The target, SET and MYND domain-containing protein 4 from snakes (possibly a single domain of it): MARIAALIIFFLSQCPDQSLELLQKCRLDAERFLSPAHLRMGEIEDHLARAYAAMGRWQEAAGHLRRSIQAVEAHFGPSSIEAGQELFKLAQVLFNGRVASGALQAVQRAEAVLSVHLGTQNVQLQELREMRACLEGLLRTSPAAPAQLL

The starting design, a 68-residue minibinder: MSEREFRRVYRALQEDFEEVFNNGSEGEKQFFIADSKHRLDFLATMPDTAQIRKLQRFFRRAIRRLEA

Backbone model:
């Protein structure tokens, strides 16, 4: 599961910009030869999302996370802790990117999955509840279009 | 990179290769070949260290075995 991740982590720690370029080539190769549901695709997409999120490029990060979730759900199941962790990342990215309705949907999905696996006082669940409260309040005042956060 | 971290990374690479070589679909094998070629290009831009040379040898051998 983490084999390609170990090498990617090594390269990211050494040469971040050049590692993004390598990840992009890796993704293109995976599209040629693998299904979008392949776990290797999910690993590549997760690392691309992390790279873009570190750069504050929230929309690109979210796009990659949605593809990672597709592969993770196919491999581990939609109620797996692995799927819940990816959904948590998507929620954070959409929240930071001020995509309020998408963020709320990701928060609700992440809460539904992670609450089965984690204790009620878990910090991730608490963060999800806080994001949900913020997003529900924001969307209540701006129902016509995705609201900007803050 | 510490020798401990490098040994962990290298072992993970070896395990990934053996899984693809022994049990991989044609697509997984072709992906591994293409990816290995890109990693060799990337490694050529890095400082010439023993760790980098060992990674280069790994990927060259992997390509030869998969294309054989």

The site is mostly helical. It combines hydrophobic target residues such as Leu7, Phe11, Leu22 and Phe33 with polar ones such as Asp29, His38 and Arg40, and the binder meets it mainly with the first two of its three helices. All structures and effects described here are computed predictions that no experiment has verified.

Our model suggests that the first candidate, Gly27Leu, hinders recognition of the target. In binder helix 2, the glycine only grazes target Phe33 and Leu34. Leucine rests against Phe33, but binder Phe31 loses target Cys26 and binder Arg39 loses target Leu7, so the bulk may unsettle the helix. The starting sequence remains the working design.

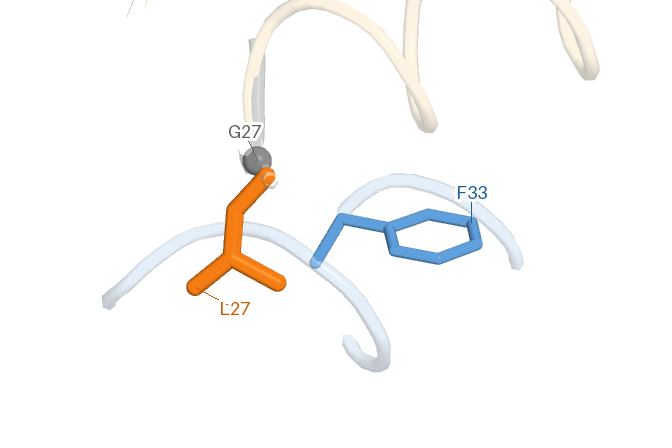
Gly27Leu beside target Phe33, with the old residue in gray, the new one in orange and the target in blue. These views use one predicted model apiece and draw its polar contacts as dashes; the text follows the consensus of the predictions, so the two can differ.

With Ala12Leu/Arg39Val/Met46Leu, the binder is predicted to bind about as strongly. The leucines keep their predecessors' partners, target Arg3 and Phe11 respectively, while Val39 holds target Leu22 but gives up Leu7. Contacts elsewhere are both gained and lost, and the replacements are not kept.

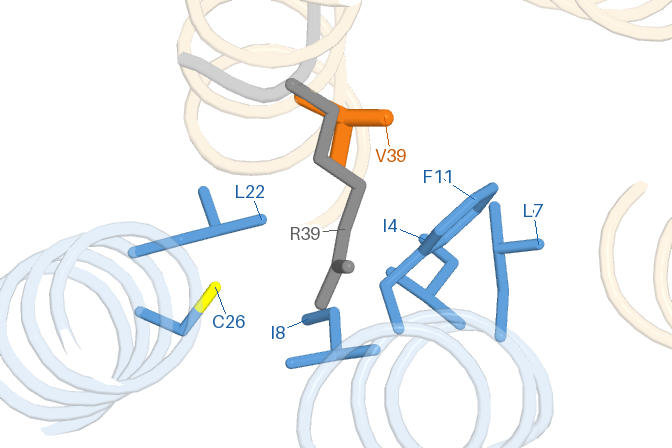
Arg39Val among target Ile4, Leu7, Phe11 and Leu22.

Swapped into the working design, Phe31Gln/His38Trp severely impairs predicted binding, and the model cannot place the binder reliably. Binder Phe31 had nestled among target Ala30, Phe33, Leu34 and Ile44, while binder His38 hydrogen-bonded to target Asp29. Polar glutamine probably suits that hydrophobic pocket poorly, though the bulky tryptophan may contribute.

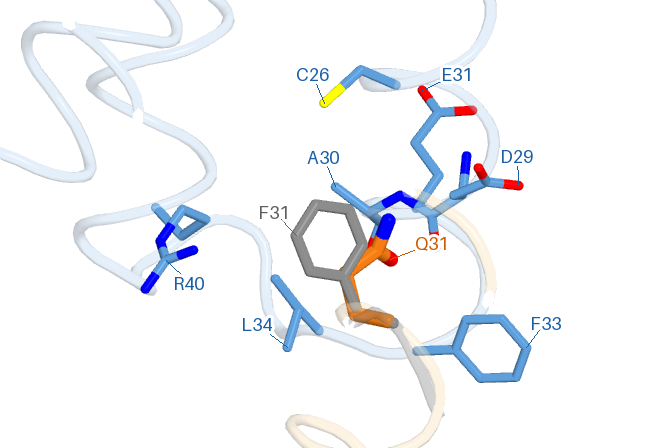
Phe31Gln laid onto the earlier pose, with target Ala30, Phe33, Leu34 and Arg40.

The Arg39Tyr candidate's engagement with the target is expected to intensify. From helix 2, arginine lay against target Leu7 and Leu22, whereas tyrosine reaches Ile4, Ile8, Phe11 and Leu22. An aromatic ring plausibly fits this nonpolar patch better than a charged side chain. This becomes the working design.

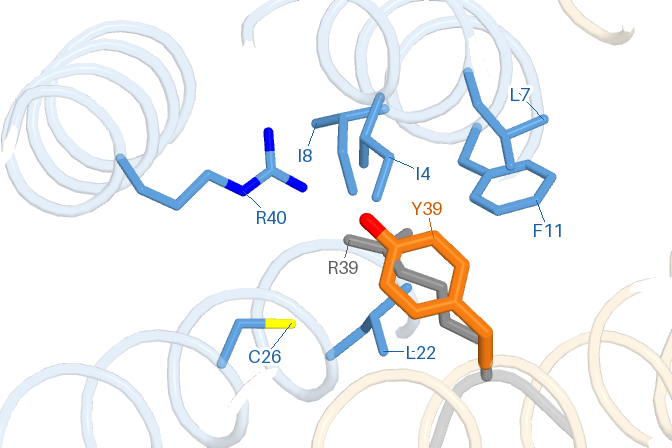
Arg39Tyr among target Ile4, Leu7, Ile8, Phe11 and Leu22.

Our model suggests that Gln30Glu/Tyr39Arg weakens recognition. Binder position 30 stays against target Phe33, but the restored arginine surrenders target Ile4, Ile8 and Phe11. Undoing the previous gain is the likely cause, although the added negative charge is not tested separately.

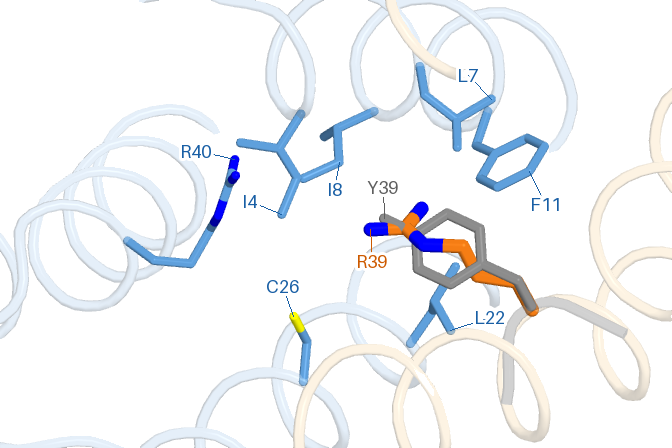
Tyr39Arg among target Ile4, Leu7, Ile8, Phe11 and Leu22.

If the binder takes Glu28Gln, it is predicted to bind far less strongly. The helix 2 glutamate hydrogen-bonds to target His38, while glutamine merely brushes that residue and target Met1 and Leu34. The side chains are nearly the same size, which suggests that the charged carboxylate is a much better partner for the histidine.

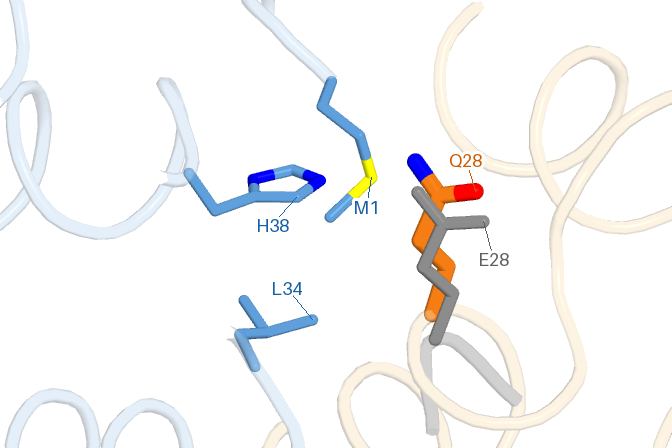
Glu28Gln near target Met1, Leu34 and His38.

Introduced into the working design, Asp16Ile/Gln30Val sharply reduces modelled binding. Binder Asp16, in helix 1, had touched target Met1, and binder Gln30 had leaned on target Phe33. No dependable arrangement emerges to explain the loss, but both replacements trade a polar side chain for a beta-branched, nonpolar one that may fit these helical positions badly.

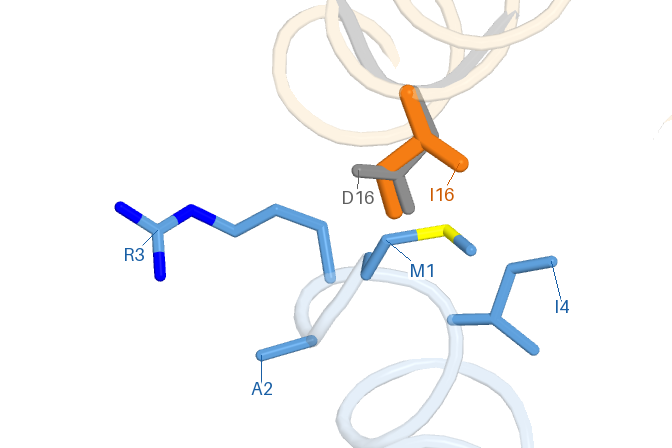
Asp16Ile laid onto the earlier pose, with target Met1, Ala2, Arg3 and Ile4.

The Leu13Ala candidate's predicted engagement remains steady. The helix 1 leucine contacts target Ile4 and Leu7, whereas alanine hardly reaches the target, just skimming Arg3. Those leucine contacts appear dispensable, but with no clear gain the working design stays as it is.

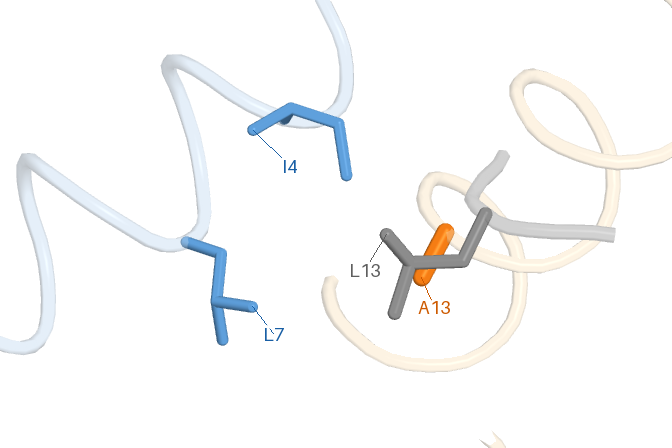
Leu13Ala beside target Ile4 and Leu7.

Our model suggests that Leu13Phe/Phe31Asp greatly hinders recognition, leaving the binder's placement uncertain. In the earlier pose, Asp31 would bring a negative charge into the hydrophobic pocket, close to target Asp29. That is a plausible penalty, though crowding by the new binder Phe13 cannot be excluded.

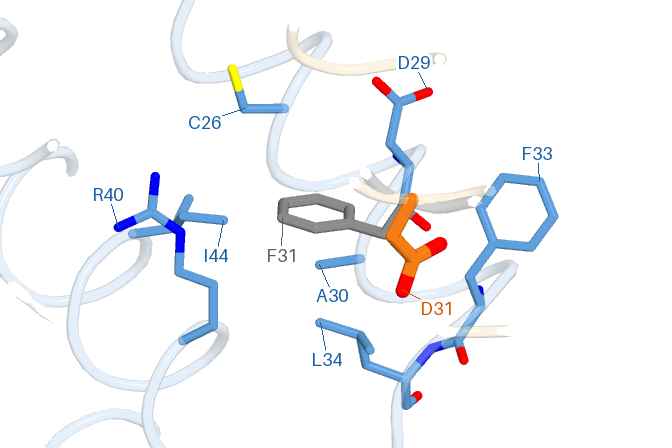
Phe31Asp laid onto the earlier pose, with target Asp29, Phe33, Leu34 and Ile44.

With Asp16Val/Ala34Asp/Met46Arg, the binder is expected to bind much more weakly. The model settles on no trustworthy complex, so only the old contacts offer clues. Binder Ala34 sat against target Asp29, which could repel an aspartate, and the binder's loop residue Met46 covered hydrophobic target Phe11. Binder position 16 also loses its acid again, and any of these changes could be responsible.

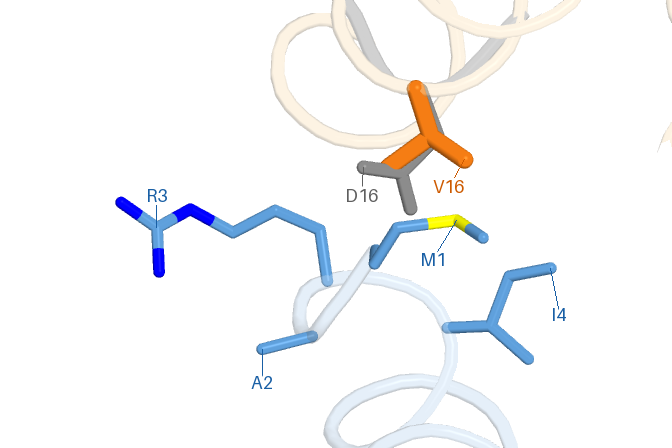
Asp16Val laid onto the earlier pose, with target Met1, Ala2, Arg3 and Ile4.

Swapped into the working design, Asp16Glu leaves predicted binding essentially unaltered. Where aspartate touched target Met1, the longer glutamate lies along target Arg3 and Ile4, hydrogen-bonds to the Ile4 backbone and forms a salt bridge with Arg40. The contacts do not explain the lack of benefit, and this candidate is set aside.

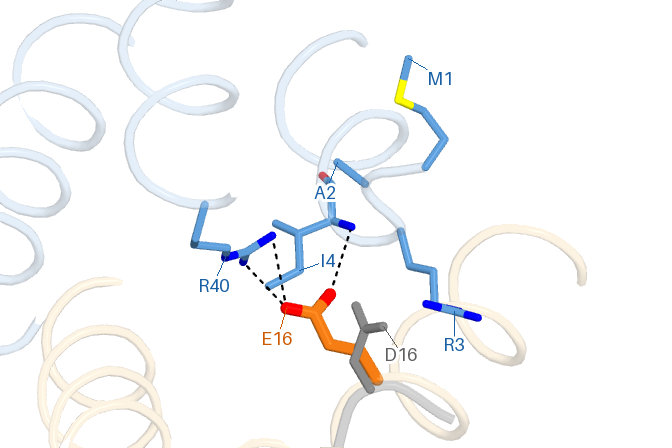
Asp16Glu near target Met1, Arg3, Ile4 and Arg40.

The Val9Leu/Leu13Ala/Asp16Glu candidate's engagement is predicted to strengthen. Along helix 1, Leu9 adds target Ala6 to valine's contact with Leu7, Ala13 retains target Ile4, and Glu16 hydrogen-bonds to the backbone of target Arg3 and Ile4. Binder Thr45 also gains a hydrogen bond to target Gln18. Since Leu13Ala and Asp16Glu are each neutral alone, the gain may come from Leu9 or from the combination. All three are carried forward.

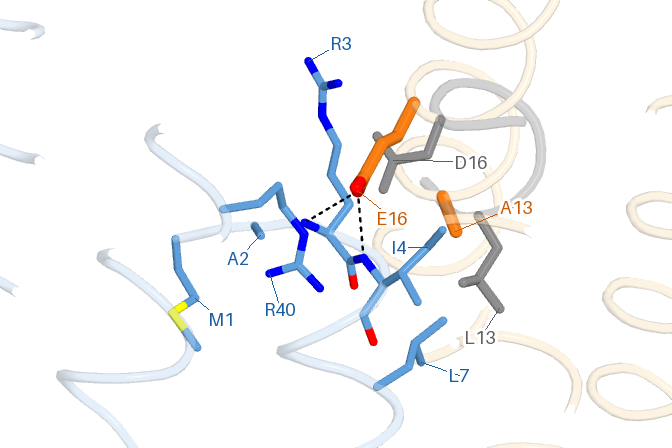
Asp16Glu and Leu13Ala with target Arg3, Ile4, Leu7 and Arg40.

Our model suggests that Glu16Trp hampers recognition. Tryptophan lies against target Ile4, Ala5 and Arg40, but the backbone hydrogen bonds vanish and the binder shifts. A carboxylate can accept hydrogen bonds from exposed backbone amides at the start of a helix, which probably explains why the large ring is a poor substitute.

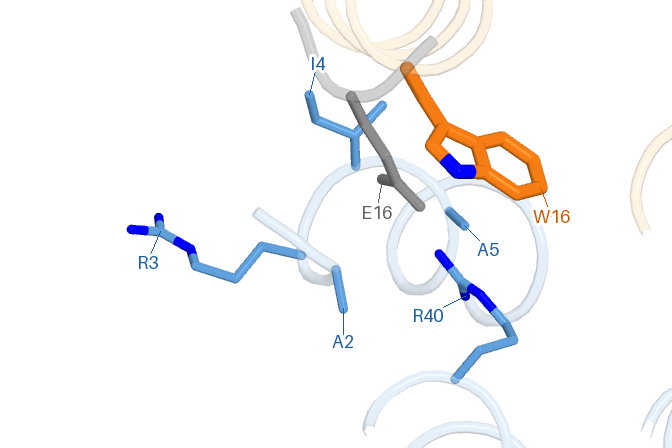
Glu16Trp near target Arg3, Ile4, Ala5 and Arg40.

If the binder takes Phe6Tyr/Glu15Gln/Ala34Ile, it is predicted to bind far less strongly. Tyr6 keeps target Leu7 and adds Phe11, while binder position 15 has no lasting contact either way. Ile34 still meets target Asp29, but binder Phe31 loses target Ile44. The larger residue at 34 may lever Phe31 outward, though these modest changes hardly account for so large a loss.

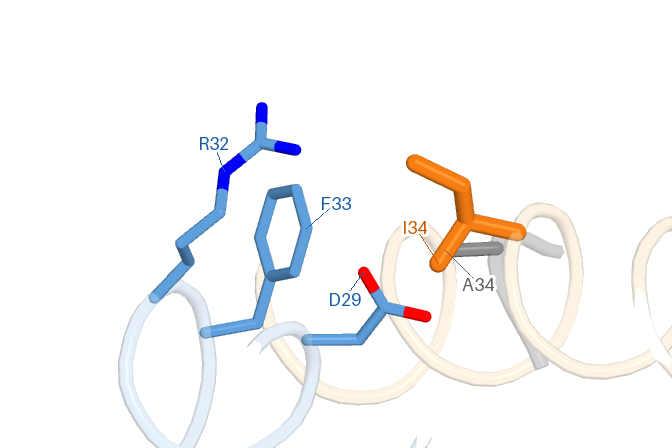
Ala34Ile beside target Asp29, Arg32 and Phe33.

Placed in the working design, Gly27Met/Phe32Leu severely impairs computed binding. Methionine settles against target Phe33, while leucine at 32 all but loses the phenylalanine's contact with target Ile4. Bulk at 27 may be unwelcome, as in the first candidate, and the thinner cover over Ile4 could add to the cost.

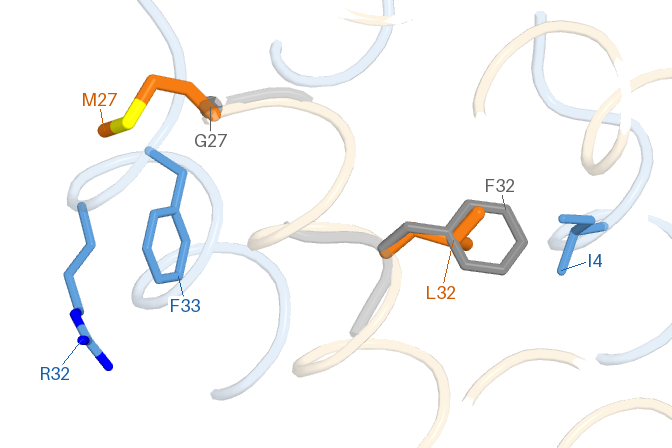
Gly27Met and Phe32Leu with target Ile4, Arg32 and Phe33.

The Glu15Tyr/Phe31Met candidate's engagement is expected to fade markedly. Binder position 15 again has no stable partner on the target. Met31 keeps target Asp29, Ala30, Phe33 and Leu34 but misses Arg40 and Ile44, suggesting that a flexible chain fills the pocket less well than a ring. An indirect effect of Tyr15 remains possible.

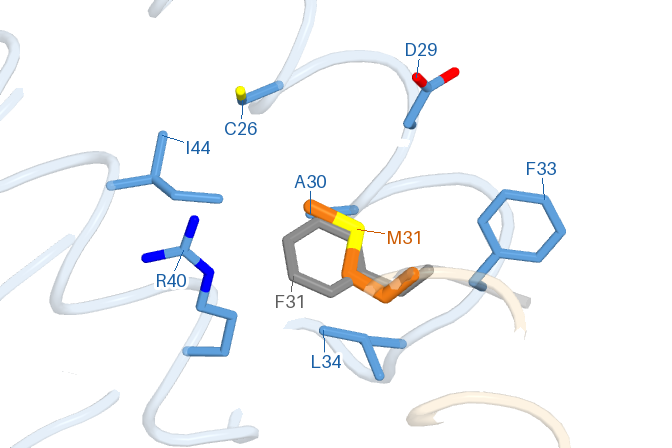
Phe31Met among target Ala30, Phe33, Leu34, Arg40 and Ile44.

Our model suggests that Glu16Leu/Gln30Ile/Ile52Leu strongly hinders recognition, and it finds no convincing bound arrangement. Leucine's side chain cannot reproduce the hydrogen bonds from Glu16 to the target backbone. However, binder Gln30 had contacted target Phe33, and Ile52 in binder helix 3 had contacted target Phe11, so the cause cannot be narrowed to one position.

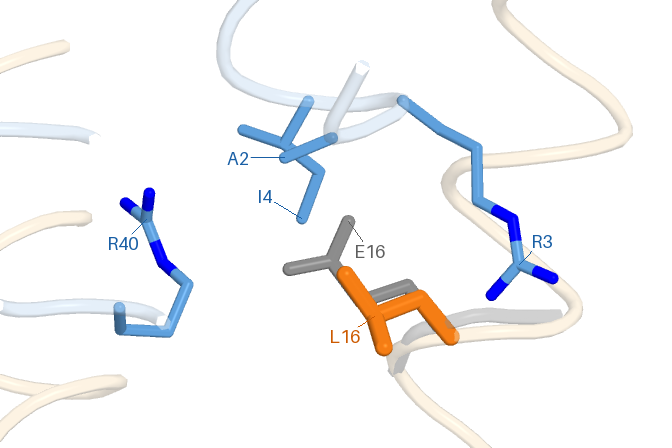
Glu16Leu laid onto the earlier pose, with target Ala2, Arg3, Ile4 and Arg40.

With Tyr39Phe/Thr45Ile/Gln51Leu, the binder is predicted to bind less strongly. In the working design, Tyr39 hydrogen-bonds to target Arg40 and Thr45 to target Gln18. Their replacements remain in contact with the target but lack the hydroxyl groups for those bonds. New nonpolar contacts, including binder Leu51 against target Phe10, apparently do not compensate.

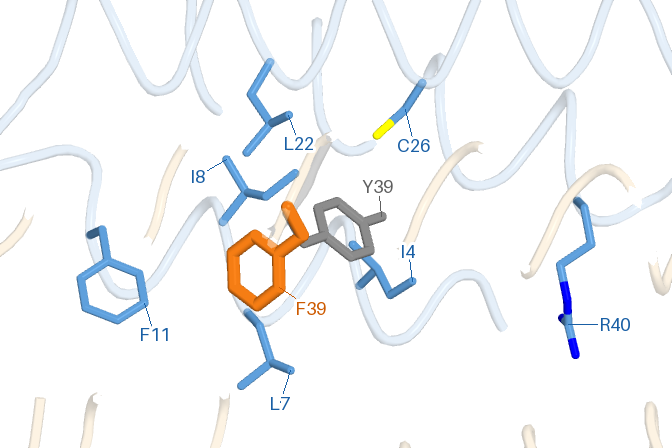
Tyr39Phe among target Ile4, Ile8, Phe11, Leu22 and Arg40.

Swapped into the working design, Asp35Glu/His38Thr boosts predicted binding. In helix 2, Glu35 preserves the salt bridge to target Arg40 and no longer sits close to the like charge of target Asp29. Thr38 gives up the histidine's hydrogen bond to Asp29 but keeps target Lys25 and adds Leu22. Reduced repulsion and the new packing may both help, and the pair is kept.

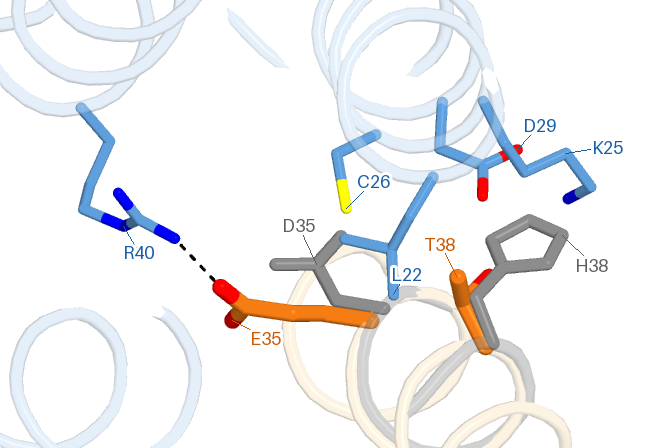
His38Thr and Asp35Glu with target Leu22, Lys25, Asp29 and Arg40.

The best design overall carries Val9Leu/Leu13Ala/Asp16Glu/Asp35Glu/His38Thr/Arg39Tyr. It is predicted to bind far better than the start, with a confidently modelled interface.

Its sequence: MSEREFRRLYRAAQEEFEEVFNNGSEGEKQFFIAESKTYLDFLATMPDTAQIRKLQRFFRRAIRRLEA

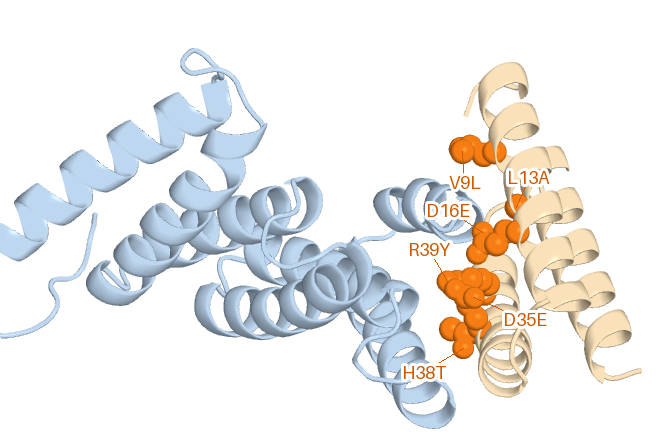
The final complex, with the target in pale blue, the binder in pale orange and the side chains that differ from the start as orange spheres.

The predictions favor a binder whose second helix presents aromatic rings to the target's hydrophobic patches: Phe31 in the pocket of target Ala30, Phe33, Leu34 and Ile44, and Tyr39 against target Ile4, Ile8 and Leu22. Binder Phe32 and Phe42 extend that surface, although the former is never varied alone and the latter is untested. On helix 1, leucine at 9 is favored in company with Ala13 and Glu16.

Around this core, the predictions favor well-placed acids: binder Glu28 facing target His38, Glu16 at the backbone of target Arg3 and Ile4, and Glu35, introduced together with Thr38, reaching target Arg40 while clearing Asp29. They argue against neutralizing binder Glu28, enlarging Gly27 or putting a bulky hydrophobic residue at 16. On the less direct evidence of combined replacements, they also discourage replacing Phe31, adding bulk or negative charge at 34, and removing the hydroxyl groups at 39 and 45.